# Reading the interface between a minibinder and a DUF768 protein

The target, a DUF768 domain-containing protein from Hyphomicrobiales (possibly a single domain of it): MEDAIQIDNRGDFGLWAIEVAKQIVADQGFELARAARDGSEDDVRVAGNALGQAITNAMMEVFDGLTEGVSDQ

The starting design, a 93-residue minibinder: SIIEELRRVLREFLFNAFDLFEELVRDDRPDPDDPEERRRLREFRRRKREAIDRFVDRFVAAVASDDDDTREELDEIVDDFADEFREIKPLLQ

This is the structural model for those sequences.
Amino acid sequence: MEDAIQIDNRGDFGLWAIEVAKQIVADQGFELARAARDGSEDDVRVAGNALGQAITNAMMEVFDGLTEGVSDQ
Amino acid sequence: SIIEELRRVLREFLFNAFDLFEELVRDDRPDPDDPEERRRLREFRRRKREAIDRFVDRFVAAVASDDDDTREELDEIVDDFADEFREIKPLLQ
Repeated sequence: MEDAIQIDNRGDFGLWAIEVAKQIVADQGFELARAARDGSEDDVRVAGNALGQAITNAMMEVFDGLTEGVSDQ
Repeated sequence: SIIEELRRVLREFLFNAFDLFEELVRDDRPDPDDPEERRRLREFRRRKREAIDRFVDRFVAAVASDDDDTREELDEIVDDFADEFREIKPLLQ
């Protein structure tokens, strides 16, 4: 995720991380609900793993950018 | 069952993601000589567990209901979950 907002400290990261998690859960949670209603246990496992990976990857991407700028502190 | 798998998967990824959140948002290592900081961290972890459990229960209930309003229900559930974390985030700082 790259937009006009720069995240320069851990407090800003926390607020951004909550918002990103909210958006990912809202978007991909609907797909997970559909998998649970119309699919199988395997479909739920796949959709759930994808959702968890998306949140973790987004948090780590932003944090990696933050720690590169804040090293030595 | 599918519902049991849904519950298990949700709990697992939310705990993993928000354990990571906790580690990334905390700037300082716990100070073993600061009992107030330790108390705040315990309170955060308790509230985190409660927030995640509440979210999972509501999500599973929404999926299990035979209701066409799933997206609106999910939006409300997700908003409440995000609000909880906004409220307890200061305990990490």

The site is almost entirely helical. On the target, nonpolar residues such as I18, V25, F30, L32, I55 and M59 lie among glycines and alanines, with charged residues including R10, K22, R37, E41 and R45 around them. The binder covers this surface with three helices.

All structures and binding effects described here come from computation, so experiments might tell a different story. Each trial makes one replacement in the template, meaning the best design so far, and is judged against it.

## The end of helix 1 and the adjoining loop

Trial 1 makes L24->V in the binder. L24 rests against target F13 and F63 and has a backbone hydrogen bond with target R10. The variant is predicted to bind worse, and its position on the target is uncertain. Valine is shorter and branches closer to the backbone, so it may fall short of the aromatic rings.

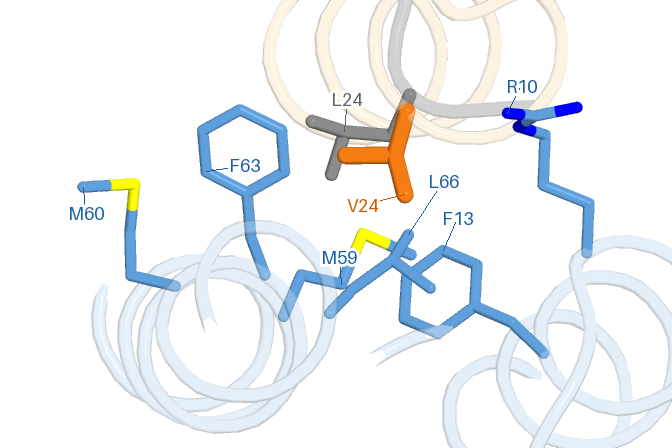
Binder L24->V near target R10, F13 and F63, with the old side chain in gray, the new one in orange and target residues in blue. Throughout, dashed lines are the polar contacts of just the one model drawn; some don't hold up in repeat predictions, and the text doesn't count them.

Trial 2 tests D27->E at a binder loop residue that forms a salt bridge with target R10. The replacement is predicted to be tolerated, with no clear gain, and the template stays. Glutamate keeps the bridge and lies along R10, which also pairs with binder D28. Extra charge pairing here seems to be worth little.

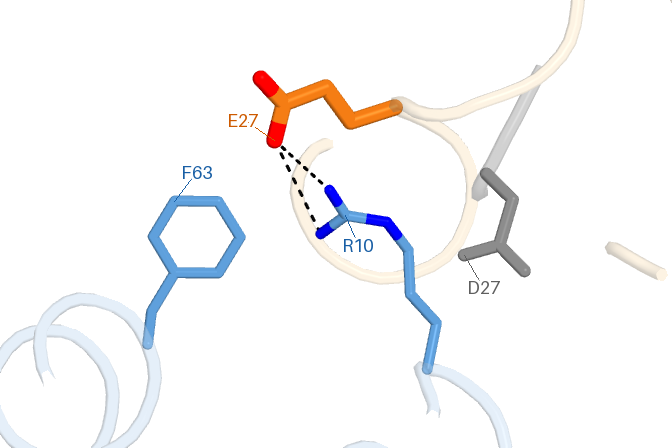
Binder D27->E beside target R10 and F63.

## Along the target from G14 to R37

In trial 3, T70->Q alters a residue of binder helix 3 that touches target F30 and R37 and hydrogen-bonds to the latter. The result is a poorer predicted binder, with no reliable placement. Glutamine can also form hydrogen bonds, but it may be too long for the space that threonine occupies.

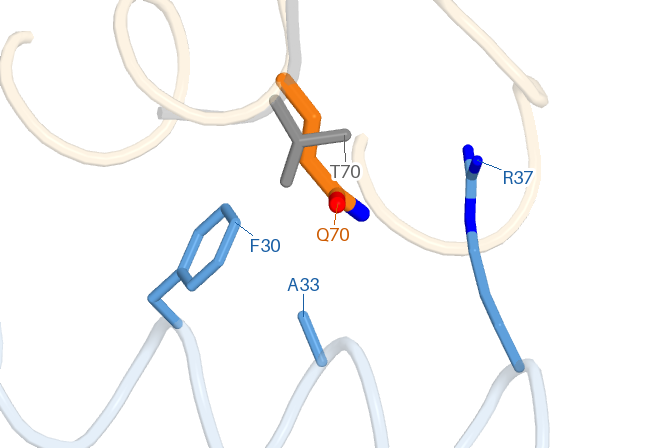
Binder T70->Q with target F30, A33 and R37.

Trial 4 brings F21->L to binder helix 1, where the ring sits among target G14, A17, I18 and M59. This is predicted to impair binding, and the arrangement of the complex becomes doubtful. Glycine and alanine leave a shallow hollow on a helix, which a broad ring probably fills better than leucine does.

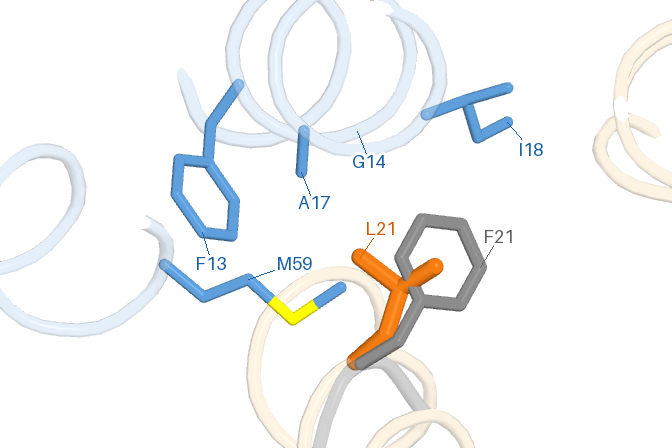
Binder F21->L among target G14, A17, I18 and M59.

Trial 5 makes the same exchange in binder helix 2, F59->L, where the ring covers target G29, L32 and A33. The variant is predicted to bind far worse. No dependable structure emerges, but this is another patch built around a glycine and an alanine, and hydrophobic character without the ring's shape appears insufficient.

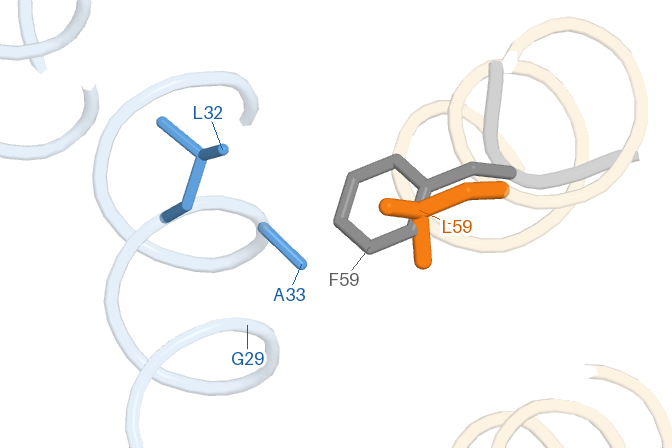
Binder F59->L by target G29, L32 and A33, with the variant superimposed on the earlier design's pose.

Trial 6, F21->V, returns to the binder ring that contacts target G14, A17, I18 and M59. The replacement is predicted to be severely damaging and leaves the binding geometry unresolved. Phenylalanine, leucine and valine rank in order of size, which suggests that filling this space matters.

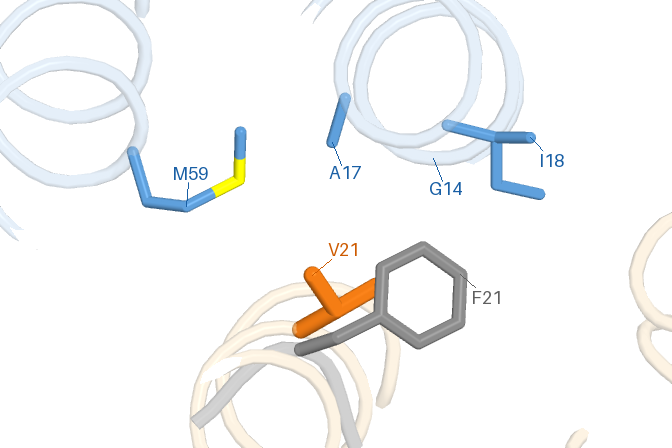
Binder F21->V facing target G14, A17, I18 and M59.

## The loop near target R10, and helix 2

Trial 7 applies D27->G, removing the binder side chain that pairs with target R10. The variant is a better predicted binder and becomes the template. Glycine only grazes R10, so the contacts do not explain the gain. Since glutamate makes little difference here, the salt bridge may matter less than the backbone freedom that glycine gives a loop.

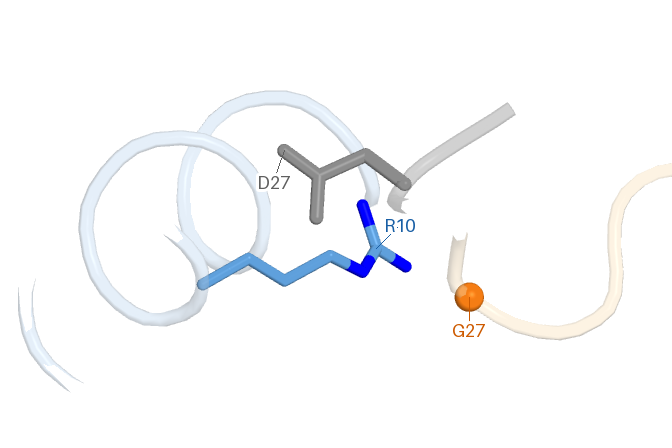
Binder D27->G next to target R10, with the old binder superimposed on the new pose.

In trial 8, F55->Y adds a hydroxyl to a binder ring that leans on target V25. The modelled interface deteriorates, although tyrosine still meets V25. One possible cost is that the hydroxyl sits in nonpolar surroundings, giving up water without finding a hydrogen-bond partner.

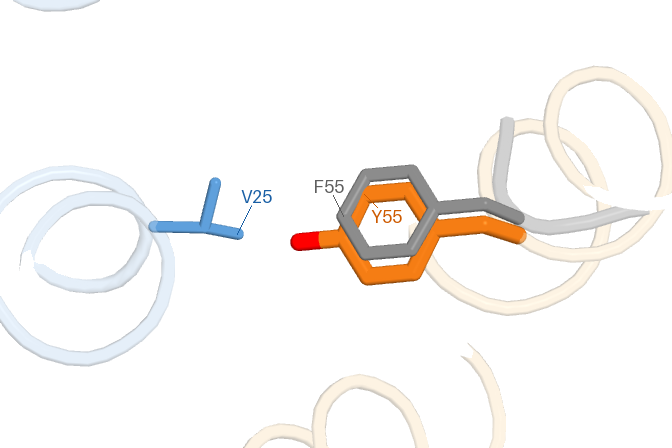
Binder F55->Y against target V25.

Trial 9 introduces A62->M at a binder residue linked to target R37 by a backbone hydrogen bond. This is predicted to improve binding, and M62 joins G27 in the template. The hydrogen bond persists, while binder L74 gains contact with target A26 and G29. Methionine finds no new target partner itself, so it may act indirectly by adjusting how the binder's helices settle.

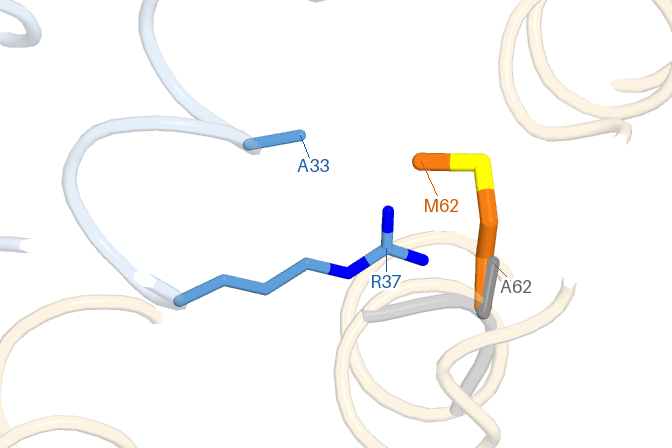
Binder A62->M alongside target A33 and R37.

## The amino terminus and the face of helix 1

Trial 10 tests I2->E, where the binder's isoleucine touches target A36, S40 and E41. The variant is a much poorer predicted binder. Glutamate still reaches A36 and S40 but no longer E41, and binder L10 and T70 lose their packing against target L32 and R37, respectively. Trading a nonpolar group for a negative charge near E41 is the likely problem.

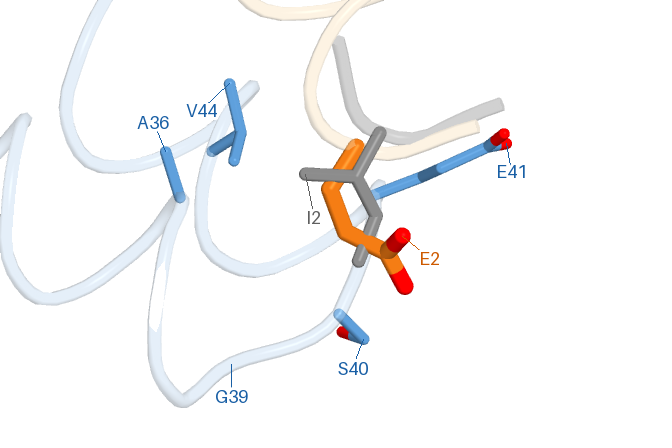
Binder I2->E near target A36, S40, E41 and V44.

Trial 11 makes A17->F in the binder, whose alanine lies against target I55. Binding is predicted to be far worse, and the variant cannot be placed with confidence. Where helices approach closely, a methyl group may be all that fits, and a ring would probably force them apart.

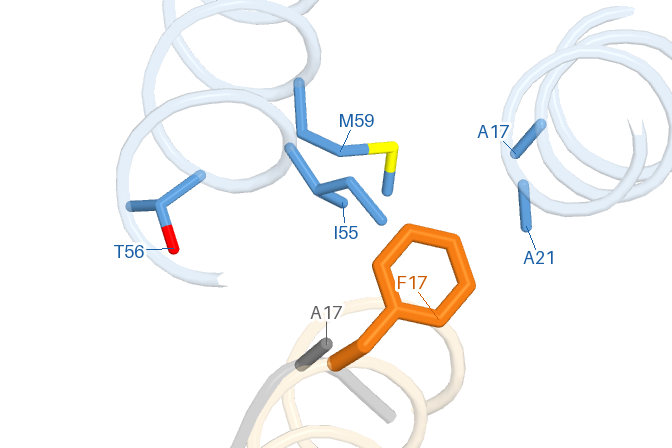
Binder A17->F opposite target I55, T56 and M59.

In trial 12, S1->Y changes the binder's first residue, which has a backbone hydrogen bond with target E41. The modelled interface deteriorates sharply. Tyrosine makes only glancing contact with E41, the hydrogen bond is gone, and binder L10 parts from target L32. A small residue may let the chain end lie close enough to form that bond.

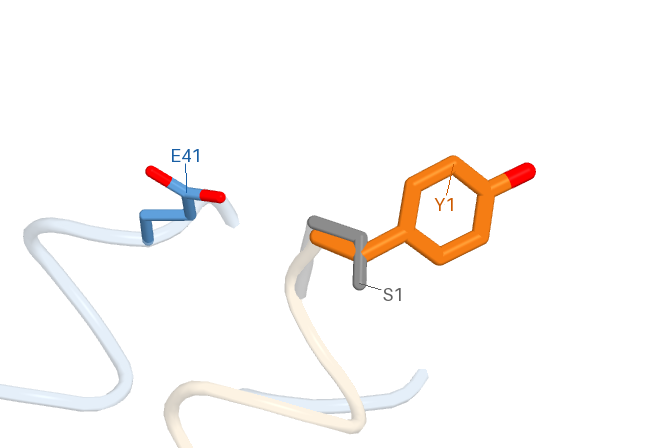
Binder S1->Y beside target E41.

## Helices 2 and 3 around target F30

Trial 13 puts L74->R into binder helix 3, where leucine contacts target A26, G29 and F30. The replacement is predicted to be highly damaging, and no trustworthy complex results. Those target residues offer no opposite charge, so burying arginine among them would probably be costly.

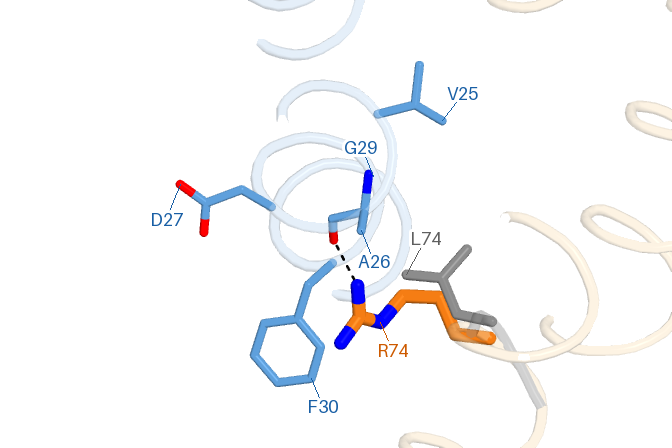
Binder L74->R with target A26, G29 and F30.

Trial 14 tries T70->D at the binder threonine that touches target F30 and hydrogen-bonds to target R37. The variant is predicted to bind about as well as the template, which keeps T70. Aspartate stays against F30 and forms a salt bridge with R37. Taken with the glutamine result, this suggests that a short polar side chain suits the position, whether neutral or acidic.

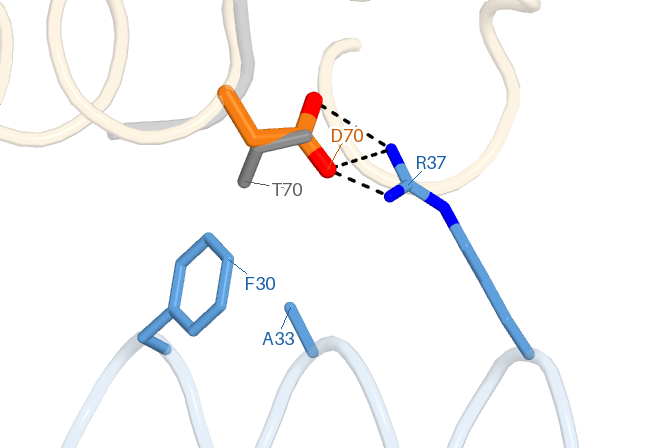
Binder T70->D near target F30, A33 and R37.

Trial 15, F59->P, replaces the binder ring lying over target G29, L32 and A33. This is predicted to impair binding greatly, leaving no well-defined binding mode. As with leucine, losing the ring is a plausible cause. Proline also lacks the backbone amide hydrogen that a helix uses, so it may distort helix 2.

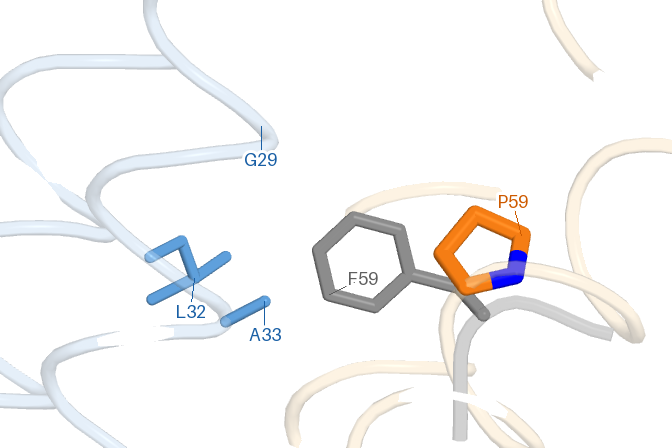
Binder F59->P facing target G29, L32 and A33.

## Along the length of helix 1

Trial 16 makes F13->Q in the binder, where phenylalanine meets target L51, G52 and I55. The variant is predicted to bind far better, and the template now carries Q13 with G27 and M62. Glutamine stays over G52, gives up L51 and I55, and lies against target N49, forming a hydrogen bond with it. An amide can both donate and accept hydrogen bonds, and it probably matches this partly polar spot better than a bulky ring.

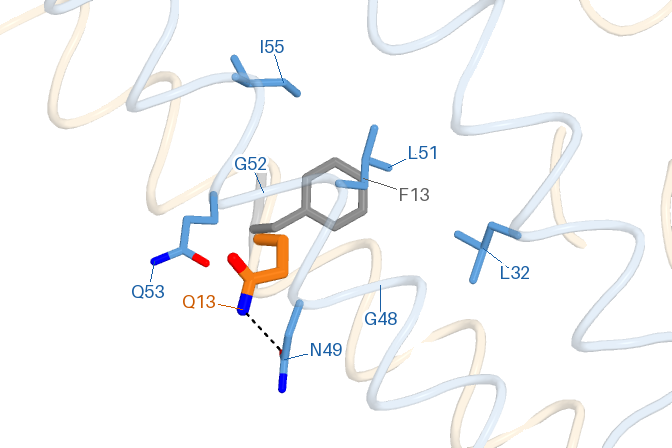
Binder F13->Q among target N49, L51, G52 and I55.

Trial 17 repeats S1->Y on this template, in which binder S1 still has its backbone hydrogen bond with target E41. The result is a poorer predicted binder, though by a smaller margin than in trial 12. Tyrosine again loses the bond and only brushes E41, supporting the idea that a bulky residue sits badly at this chain end.

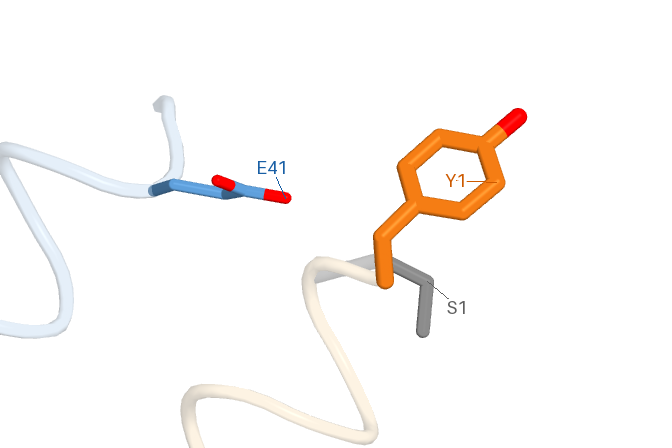
Binder S1->Y and target E41.

Trial 18 revisits F21->V, with the binder's ring still set among target G14, A17, I18 and M59. The variant is predicted to bind much worse. This time the contacts can be read: valine reaches target A17 and M59 but not G14 or I18. Binder F18 also loses target M59, and binder L24 loses target M60, so an underfilled hollow seems to loosen the neighbouring packing.

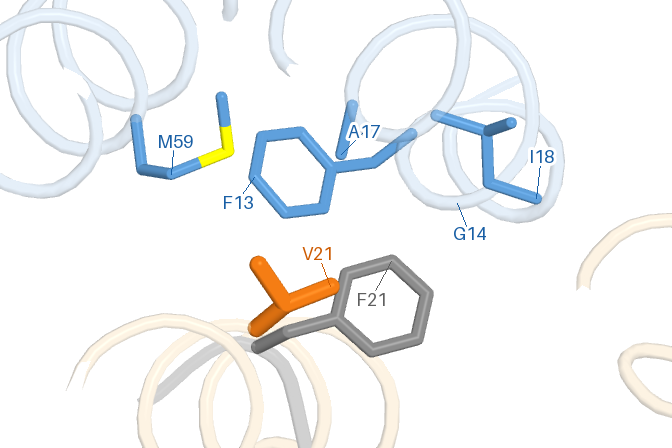
Binder F21->V with target F13, G14, A17, I18 and M59.

## The loop between helices 2 and 3

Trial 19 introduces D66->F at a binder loop residue that forms a salt bridge with target R37. Predicted binding is essentially unchanged, and the template keeps D66. Phenylalanine cannot form the bridge and hardly reaches R37. That charge pair probably contributes little, as is common where water competes for both partners.

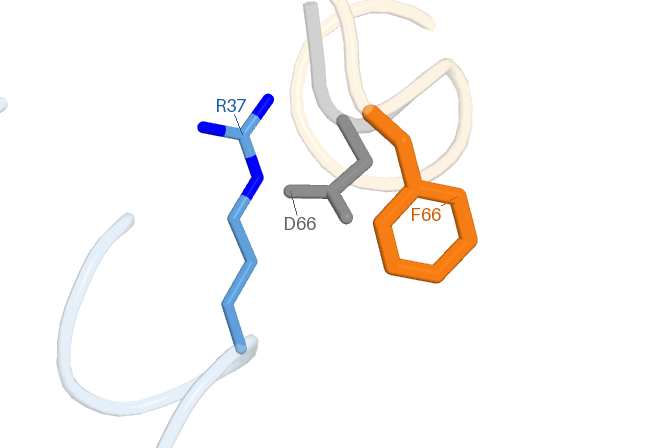
Binder D66->F next to target R37.

## The interface as a whole

The best design overall combines F13->Q, D27->G and A62->M. It is predicted to bind far better than the starting design, and its interface is modelled with confidence.

Its sequence: SIIEELRRVLREQLFNAFDLFEELVRGDRPDPDDPEERRRLREFRRRKREAIDRFVDRFVAMVASDDDDTREELDEIVDDFADEFREIKPLLQ

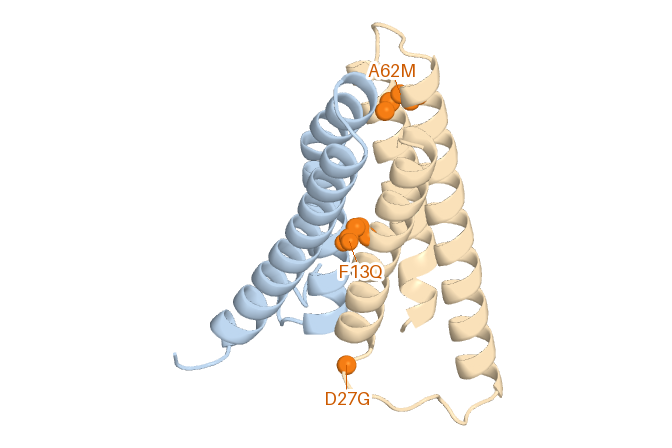
The whole final complex, with the target in pale blue, the binder in pale orange and the side chains that differ from the start as orange spheres.

The predictions favor a binder whose nonpolar side chains closely match the relief of the target's helices. Binder F21 and F59 supply broad rings over the patches around target G14 and G29. Binder I2, L24, F55 and L74 provide further nonpolar contact, while binder A17 stays small against target I55.

Polar groups are favored where they fit a particular partner: glutamine at binder position 13 for target N49, threonine or aspartate at 70 for target R37, and serine at 1 for target E41. Glycine at binder position 27 and methionine at 62 also help in the models, perhaps by shaping the binder itself. The loop salt bridges from binder positions 27 and 66 appear dispensable.

In the binder, the predictions argue against smaller side chains at 21, 24 and 59, large rings at 1 and 17, a hydroxyl on the ring at 55, a longer side chain such as glutamine at 70, and charged residues such as glutamate at 2 or arginine at 74.